Mutational analysis of a minibinder against an HNH domain-containing protein

The target is an HNH domain-containing protein from an unclassified Flammeovirga.

Target sequence, possibly a single domain of the protein: MPKPDTIGICEMCEKKTELTFHHLIPKSTHKNKWFKKNFTKEEMIYSGINICRKCHNFIHQTYSEKELGRNFNTKEKILSDEKILKFVEWARKH

Starting minibinder sequence: MDYELDEKVAIVERFFKEADDKEGYMFALIMAENVMSMVKESDYKKKKKLERRLRKLMKKIRKHL

Predicted starting complex, target first:
Amino acid sequence: MPKPDTIGICEMCEKKTELTFHHLIPKSTHKNKWFKKNFTKEEMIYSGINICRKCHNFIHQTYSEKELGRNFNTKEKILSDEKILKFVEWARKH
Amino acid sequence: MDYELDEKVAIVERFFKEADDKEGYMFALIMAENVMSMVKESDYKKKKKLERRLRKLMKKIRKHL
Repeated sequence: MPKPDTIGICEMCEKKTELTFHHLIPKSTHKNKWFKKNFTKEEMIYSGINICRKCHNFIHQTYSEKELGRNFNTKEKILSDEKILKFVEWARKH
Repeated sequence: MDYELDEKVAIVERFFKEADDKEGYMFALIMAENVMSMVKESDYKKKKKLERRLRKLMKKIRKHL
């Protein structure tokens, strides 16, 4: 069974745990005309944050891939969202 | 996109199964409602099937609230 590659501090909930990589510009948007105009290929491939599975799942359950890439394409924008902040606060307790 | 919506629903179902307190069930419902909005706005060919699946899930979650 593959092991997680990294254990560290989740950039959203701040728990020390197994991390996953979240692309700030989600992979499904990379062929989209608007995204190609607004981001370089390198930005789309390499811009990301390391977050736990629960936080990673929640943001994708809350916003579509296009919304994430258009409106939440930085860590600061993600952590400014009220829905996400409420989830993060809850996740820290669990 | 078609597979992605199915996976979003499956992820909410797993989160619900793992929930063990009222706040967890509240977040499961929030996620289900968010995914329902995405499904309703989509052109996904199996959209009505996903809506029905989500309605059943939401009913189950509400029983815990």

All complexes described here are computed models, and the binding outcomes drawn from them are predictions rather than measurements.

(1) With I11V and V35A applied to the starting binder, predicted binding is maintained. Val11 lies against target Asn57 and Gln61 as isoleucine does, whereas Ala35 gives up most of the valine's contact with Gln61. Modest trimming here appears tolerable, but the starting sequence remains the working design.

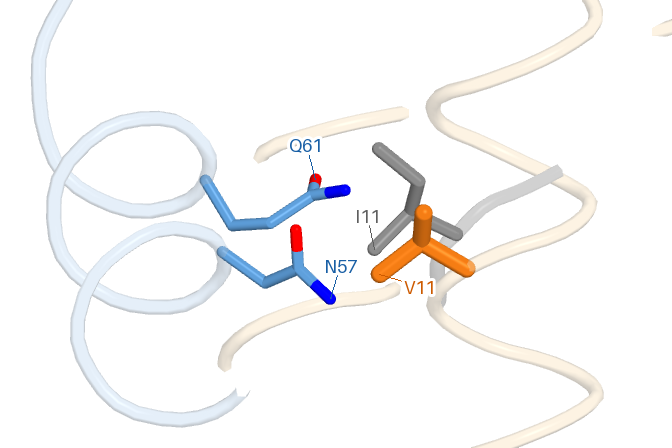
The I11V site beside target Asn57 and Gln61, with the old side chain in gray, the new one in orange and target residues in blue, as in all close-ups. Throughout, dashed lines are the polar contacts of just the one model drawn; only those that persist from model to model count as bonds in the text.

(2) Calculations indicate that I11Q with N34Y is roughly neutral toward complex formation. Gln11 hydrogen bonds to target Gln61. Where Asn34 meets only target Thr62, the larger Tyr34 also reaches Gln61 and Tyr63 and bonds to the Ser64 backbone. The binder shifts, however, and its Lys8 loses links to target His60 and Glu65, so gains and losses may cancel. Neither mutation is kept.

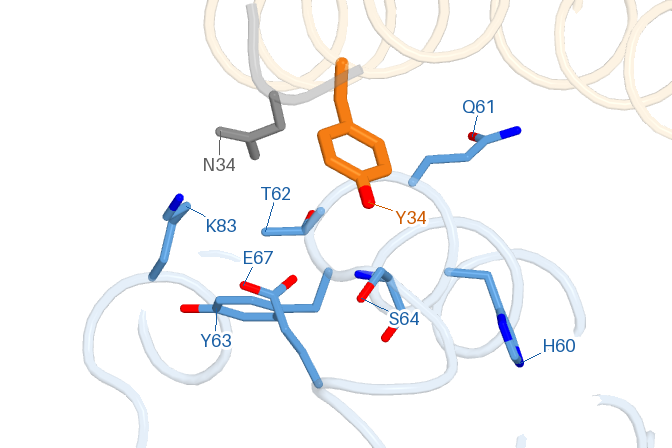
The N34Y site, with target residues including Gln61, Thr62, Tyr63 and Ser64.

(3) The pair E23D and F27L merits a look because it scarcely moves predicted binding. Leu27 meets the same target residues as phenylalanine, namely Phe58, Lys86, Phe87 and Trp90, while the shorter Asp23 only grazes Trp90. An aliphatic side chain seems adequate on this largely aromatic patch, although a new salt bridge from binder Glu18 to target Lys54 could mask a cost. The working design is unchanged.

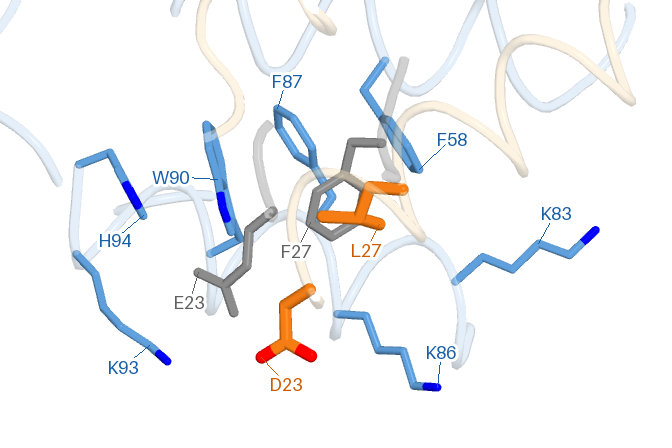
F27L and E23D, with target residues including Phe58, Lys86, Phe87 and Trp90.

(4) Relative to the working design, the effect of I11M with E23T is to reduce predicted binding, and both are discarded. Ile11 ordinarily rests on target Asn57 and Gln61, and Glu23 on target Trp90. The variant cannot be placed reliably on the target, so the loss cannot be traced to either site.

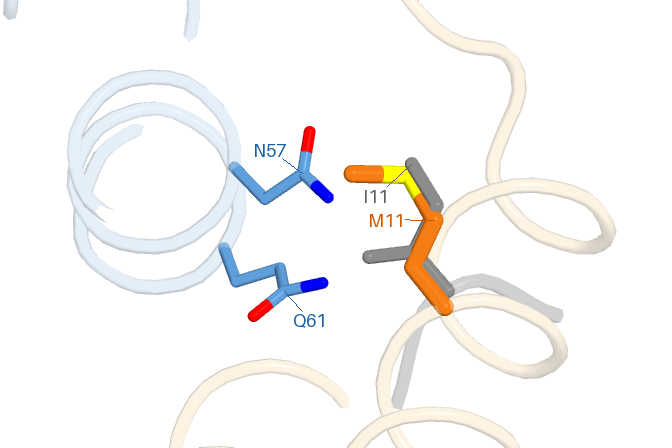
The I11M site with target Asn57 and Gln61.

(5) With M38L applied, binding is expected to stay about the same. Met38, in the binder's second helix, touches target Thr62 and Tyr63, whereas the shorter, branched leucine makes no lasting contact. The methionine's packing therefore seems to contribute little. The mutation is not adopted.

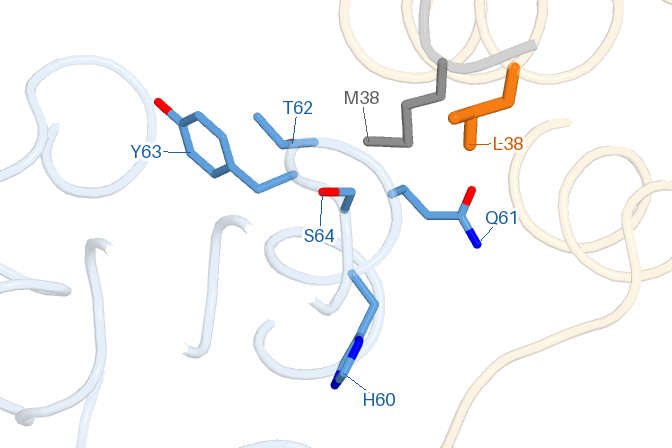
The M38L site with the target segment from His60 to Ser64.

(6) Calculations indicate that I11F with G24D strongly disfavors complex formation, and the pair is rejected. No dependable binding geometry emerges. A phenyl ring may be too bulky for the place of Ile11 against target Asn57 and Gln61, or aspartate may crowd target Trp90, which Gly24 just brushes. This round does not separate the two possibilities.

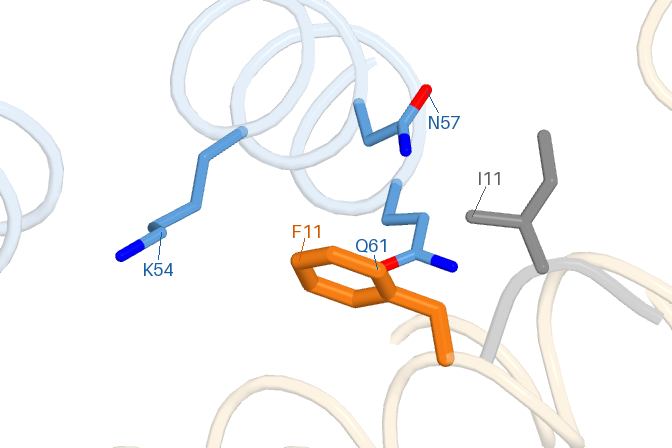
The I11F site with target Lys54, Asn57 and Gln61.

(7) The combination of E23D and F27G deserves attention because it impairs predicted binding, leaving the binder's placement uncertain. Since E23D is tolerated alongside Leu27 in round 3, glycine is the likelier cause. It removes the side chain that covers target Phe58, Lys86, Phe87 and Trp90, and may also loosen the second helix. The variant is set aside.

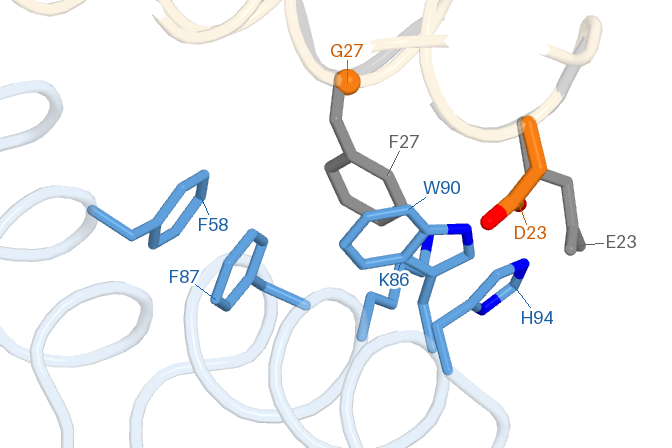
F27G and E23D, overlaid on the earlier design's pose, with target Phe58, Lys86, Phe87, Trp90 and His94.

(8) What M38I does to modelled binding is essentially nothing. Like leucine, isoleucine forfeits the contacts of Met38 with target Thr62 and Tyr63, this time with a shift in the binder's position. That packing again looks dispensable, and the working design retains methionine.

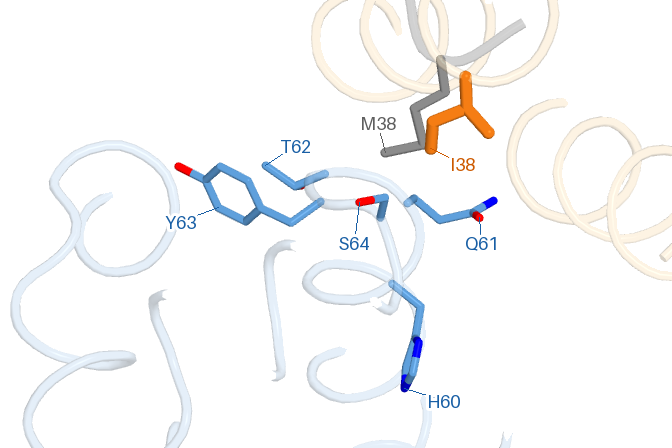
The M38I site with target residues His60 through Ser64.

(9) With E33N and K49L applied, predicted binding is reduced, and neither is retained. Neither Glu33 in the binder's second helix nor Lys49 in its third has a persistent target contact, and the variant yields no trustworthy complex. The contacts do not explain this result.

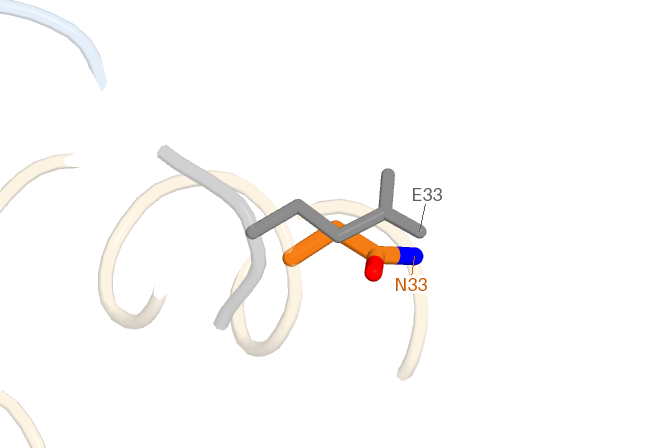
The E33N site, with no target residue near enough to be drawn.

(10) Calculations indicate that E4L with F15W is about neutral toward complex formation. Binder position 4 stays out of steady contact with either side chain. In the first helix, Phe15 lies on target Phe87 and Trp90, while Trp15 keeps Phe87 and exchanges Trp90 for Lys54. Another aromatic ring thus seems acceptable, but the working design stands.

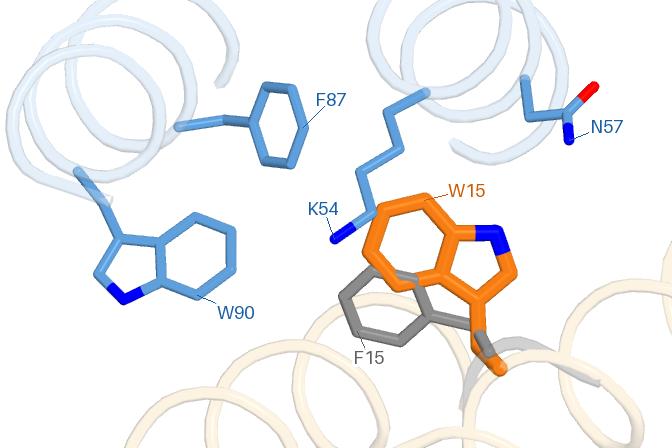
The F15W site with target Lys54, Asn57, Phe87 and Trp90.

(11) K8V is worth examining because it weakens predicted binding. Binder Lys8 hydrogen bonds to the backbone of target His60, lies along Gln61 and forms a salt bridge with Glu65. The variant has no reliable pose, but a short, nonpolar valine could supply neither polar side-chain interaction. The salt bridge disappears without penalty in several earlier rounds, so the loss probably reflects reach, packing and hydrogen bonding together rather than charge alone. Lysine stays.

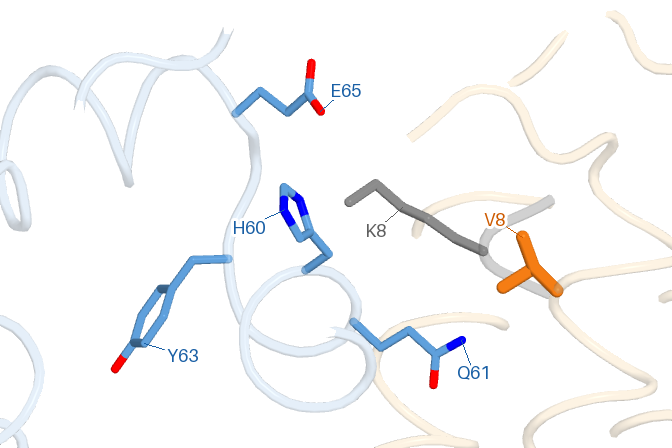
The K8V site with target His60, Gln61, Tyr63 and Glu65.

(12) The effect of Y3D with M38K is to lower computed binding, and both are dropped. Binder Tyr3 has no stable target contact at this stage, and the packing of Met38 on target Thr62 and Tyr63 appears expendable. One of the new charges may be unwelcome, but without a well-defined complex the cause remains open.

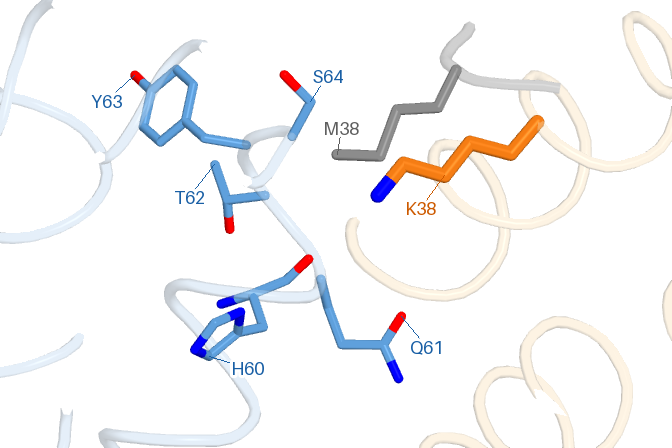
The M38K site with target His60, Gln61, Thr62, Tyr63 and Ser64.

(13) With F27W applied, predicted binding is enhanced. Trp27 engages the same target residues as phenylalanine: Phe58, Lys86, Phe87 and Trp90. The larger indole presumably covers these rings and the aliphatic part of the lysine more fully, which fits the poor showing of glycine, although the smaller leucine is tolerated. The F27W variant becomes the working design.

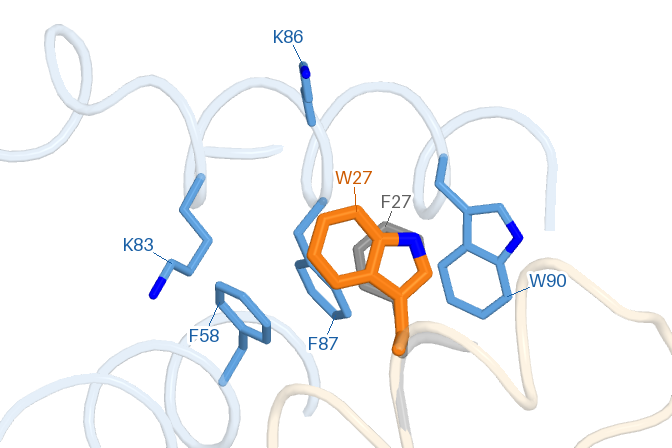
The F27W site with target Phe58, Lys83, Lys86, Phe87 and Trp90.

(14) Calculations indicate that I11V with F15Q strongly disfavors complex formation, and no convincing arrangement of the two chains is found. Val11 is tolerated in round 1, so suspicion falls on Gln15, a polar amide replacing the ring that rests on target Phe87 and Trp90. A joint effect cannot be excluded, and neither mutation goes forward.

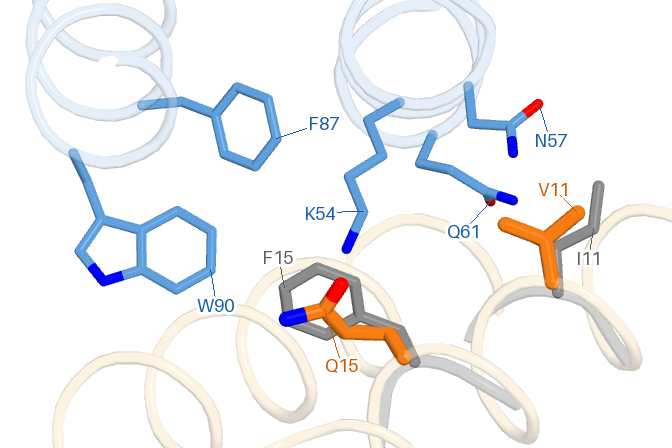
I11V and F15Q with target Lys54, Asn57, Gln61, Phe87 and Trp90.

(15) F15S merits a look because it impairs predicted binding on its own. The small, polar serine loses the contacts of Phe15 with target Phe87 and Trp90 and finds no steady replacement. Together with the tryptophan and glutamine variants, this suggests that binder position 15 needs a large hydrophobic face. Phenylalanine is retained.

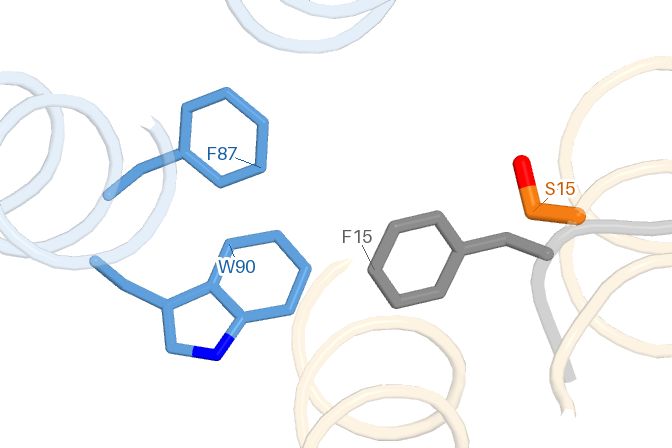
The F15S site with target Phe87 and Trp90.

(16) What M1Q with N34G does to predicted binding is improve it greatly. Gln1 lightly touches target Phe21 and His56, where methionine only skims the target's own Met1, and Gly34 trades the asparagine's packing on target Thr62 for glancing contact with Gln61 and Thr62. Elsewhere, binder Val12 now meets target Gln61 and binder Val35 forms a backbone-to-backbone hydrogen bond with it, while Met38 leaves target Thr62. Removing the side chain at position 34 may let the helix settle closer, although neither mutation is tested alone. Both enter the working design.

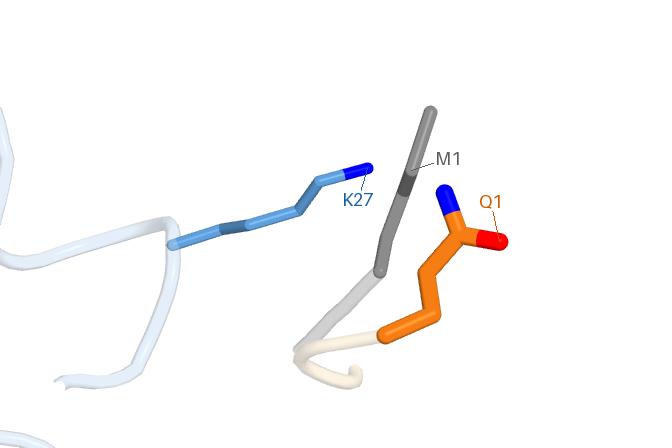
The M1Q site with target Lys27.

(17) With E7R and W27F applied, modelled binding is about unchanged. Binder position 7 makes no sustained contact before or after, and Phe27 covers the same patch as tryptophan. Binder Ile30 gains contact with target Phe58, while binder Asp2 loses contacts with target Pro26, Lys27 and Ser28. The advantage of tryptophan may depend on the surrounding sequence, or Arg7 may offset its removal. The working design keeps Glu7 and Trp27.

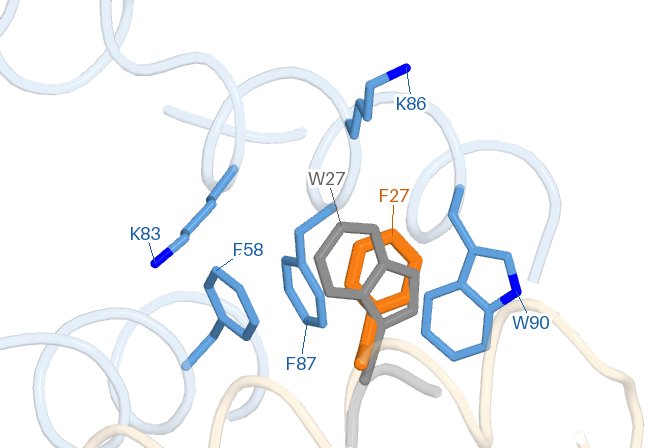
The W27F site with target Phe58, Lys83, Lys86, Phe87 and Trp90.

(18) Calculations indicate that K8R with E23D favors complex formation. Arg8 preserves the lysine's interactions with target His60, Gln61 and Glu65 and adds a hydrogen bond to Gln61, as suits a guanidinium group with several donors. Asp23 lies on target Trp90 as glutamate does, and binder Tyr3, Phe15 and Ile30 gain packing on target His60, Lys54 and Phe58, respectively. Arginine is a plausible source of the gain, but it is not isolated. Both mutations are carried forward.

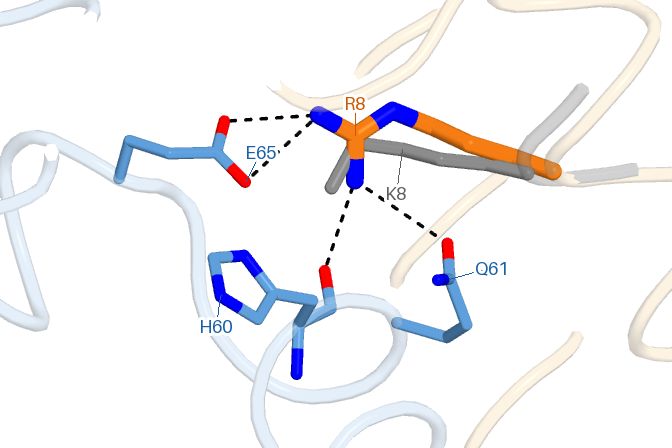
The K8R site with target His60, Gln61 and Glu65.

(19) The pair Q1M and R8K deserves attention because it sharply impairs predicted binding. Lys8 still reaches target His60 and Glu65, but hydrogen bonds to Gln61 only through its own backbone, and binder Tyr3 loses its hold on target Asn57 and His60. New contacts, including a bond from the backbone of binder Met1 to target His56, apparently do not compensate. The drop exceeds the gain in round 18, hinting that Gln1 matters too, though its faint contact with target Ser28 does not explain why. Both reversions are rejected.

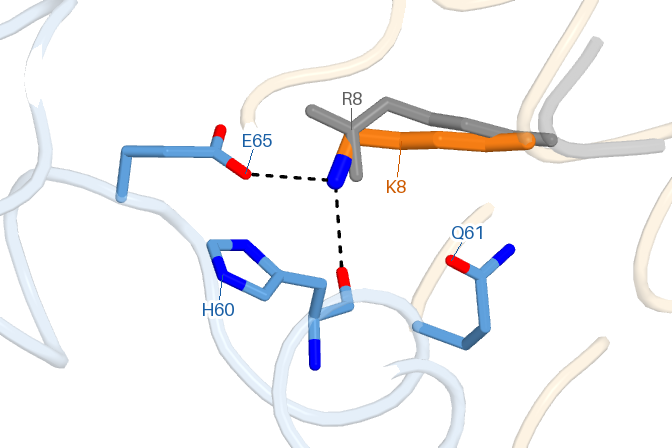
The R8K site with target His60, Gln61 and Glu65.

The best design overall is that of round 18, which carries M1Q, K8R, E23D, F27W and N34G. It is predicted to bind far better than the starting design, and its interface is modelled with confidence.

Final sequence: QDYELDERVAIVERFFKEADDKDGYMWALIMAEGVMSMVKESDYKKKKKLERRLRKLMKKIRKHL

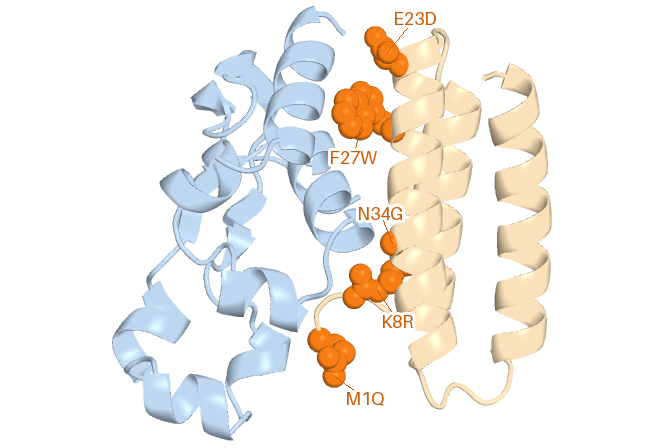
The whole final complex, with the target in pale blue, the binder in pale orange and the side chains that differ from the start as orange spheres.

The predictions favor a binder that engages two regions of this target. The first is the aromatic patch of target Phe58, Phe87 and Trp90, which calls for large hydrophobic side chains at binder positions 15 and 27. Phenylalanine or tryptophan serves at 15, and tryptophan is preferred at 27, though its edge over phenylalanine is not seen in every setting. Binder Ile30 and Met31 extend the cover over target Phe58, while Asp21 and Asp23 flank target Trp90.

The second is the polar stretch around target Asn57, His60, Gln61 and Glu65. Here the predictions favor a long, positively charged hydrogen-bond donor at binder position 8, with arginine in the best design, and a moderately sized residue such as isoleucine at 11. Binder Asp2 and Tyr3 add hydrogen bonds to target Ser28 and Asn57, respectively. Gln1 and Gly34 are favored as a pair, while position 38 accepts methionine, leucine or isoleucine.

The predictions argue against valine at binder position 8, small or polar residues at 15, and glycine at 27. Methionine or phenylalanine at 11, threonine at 23, new charges at 3, 24 or 38, and E33N with K49L also warrant caution, although each appears only in a double mutant and its individual cost is unknown.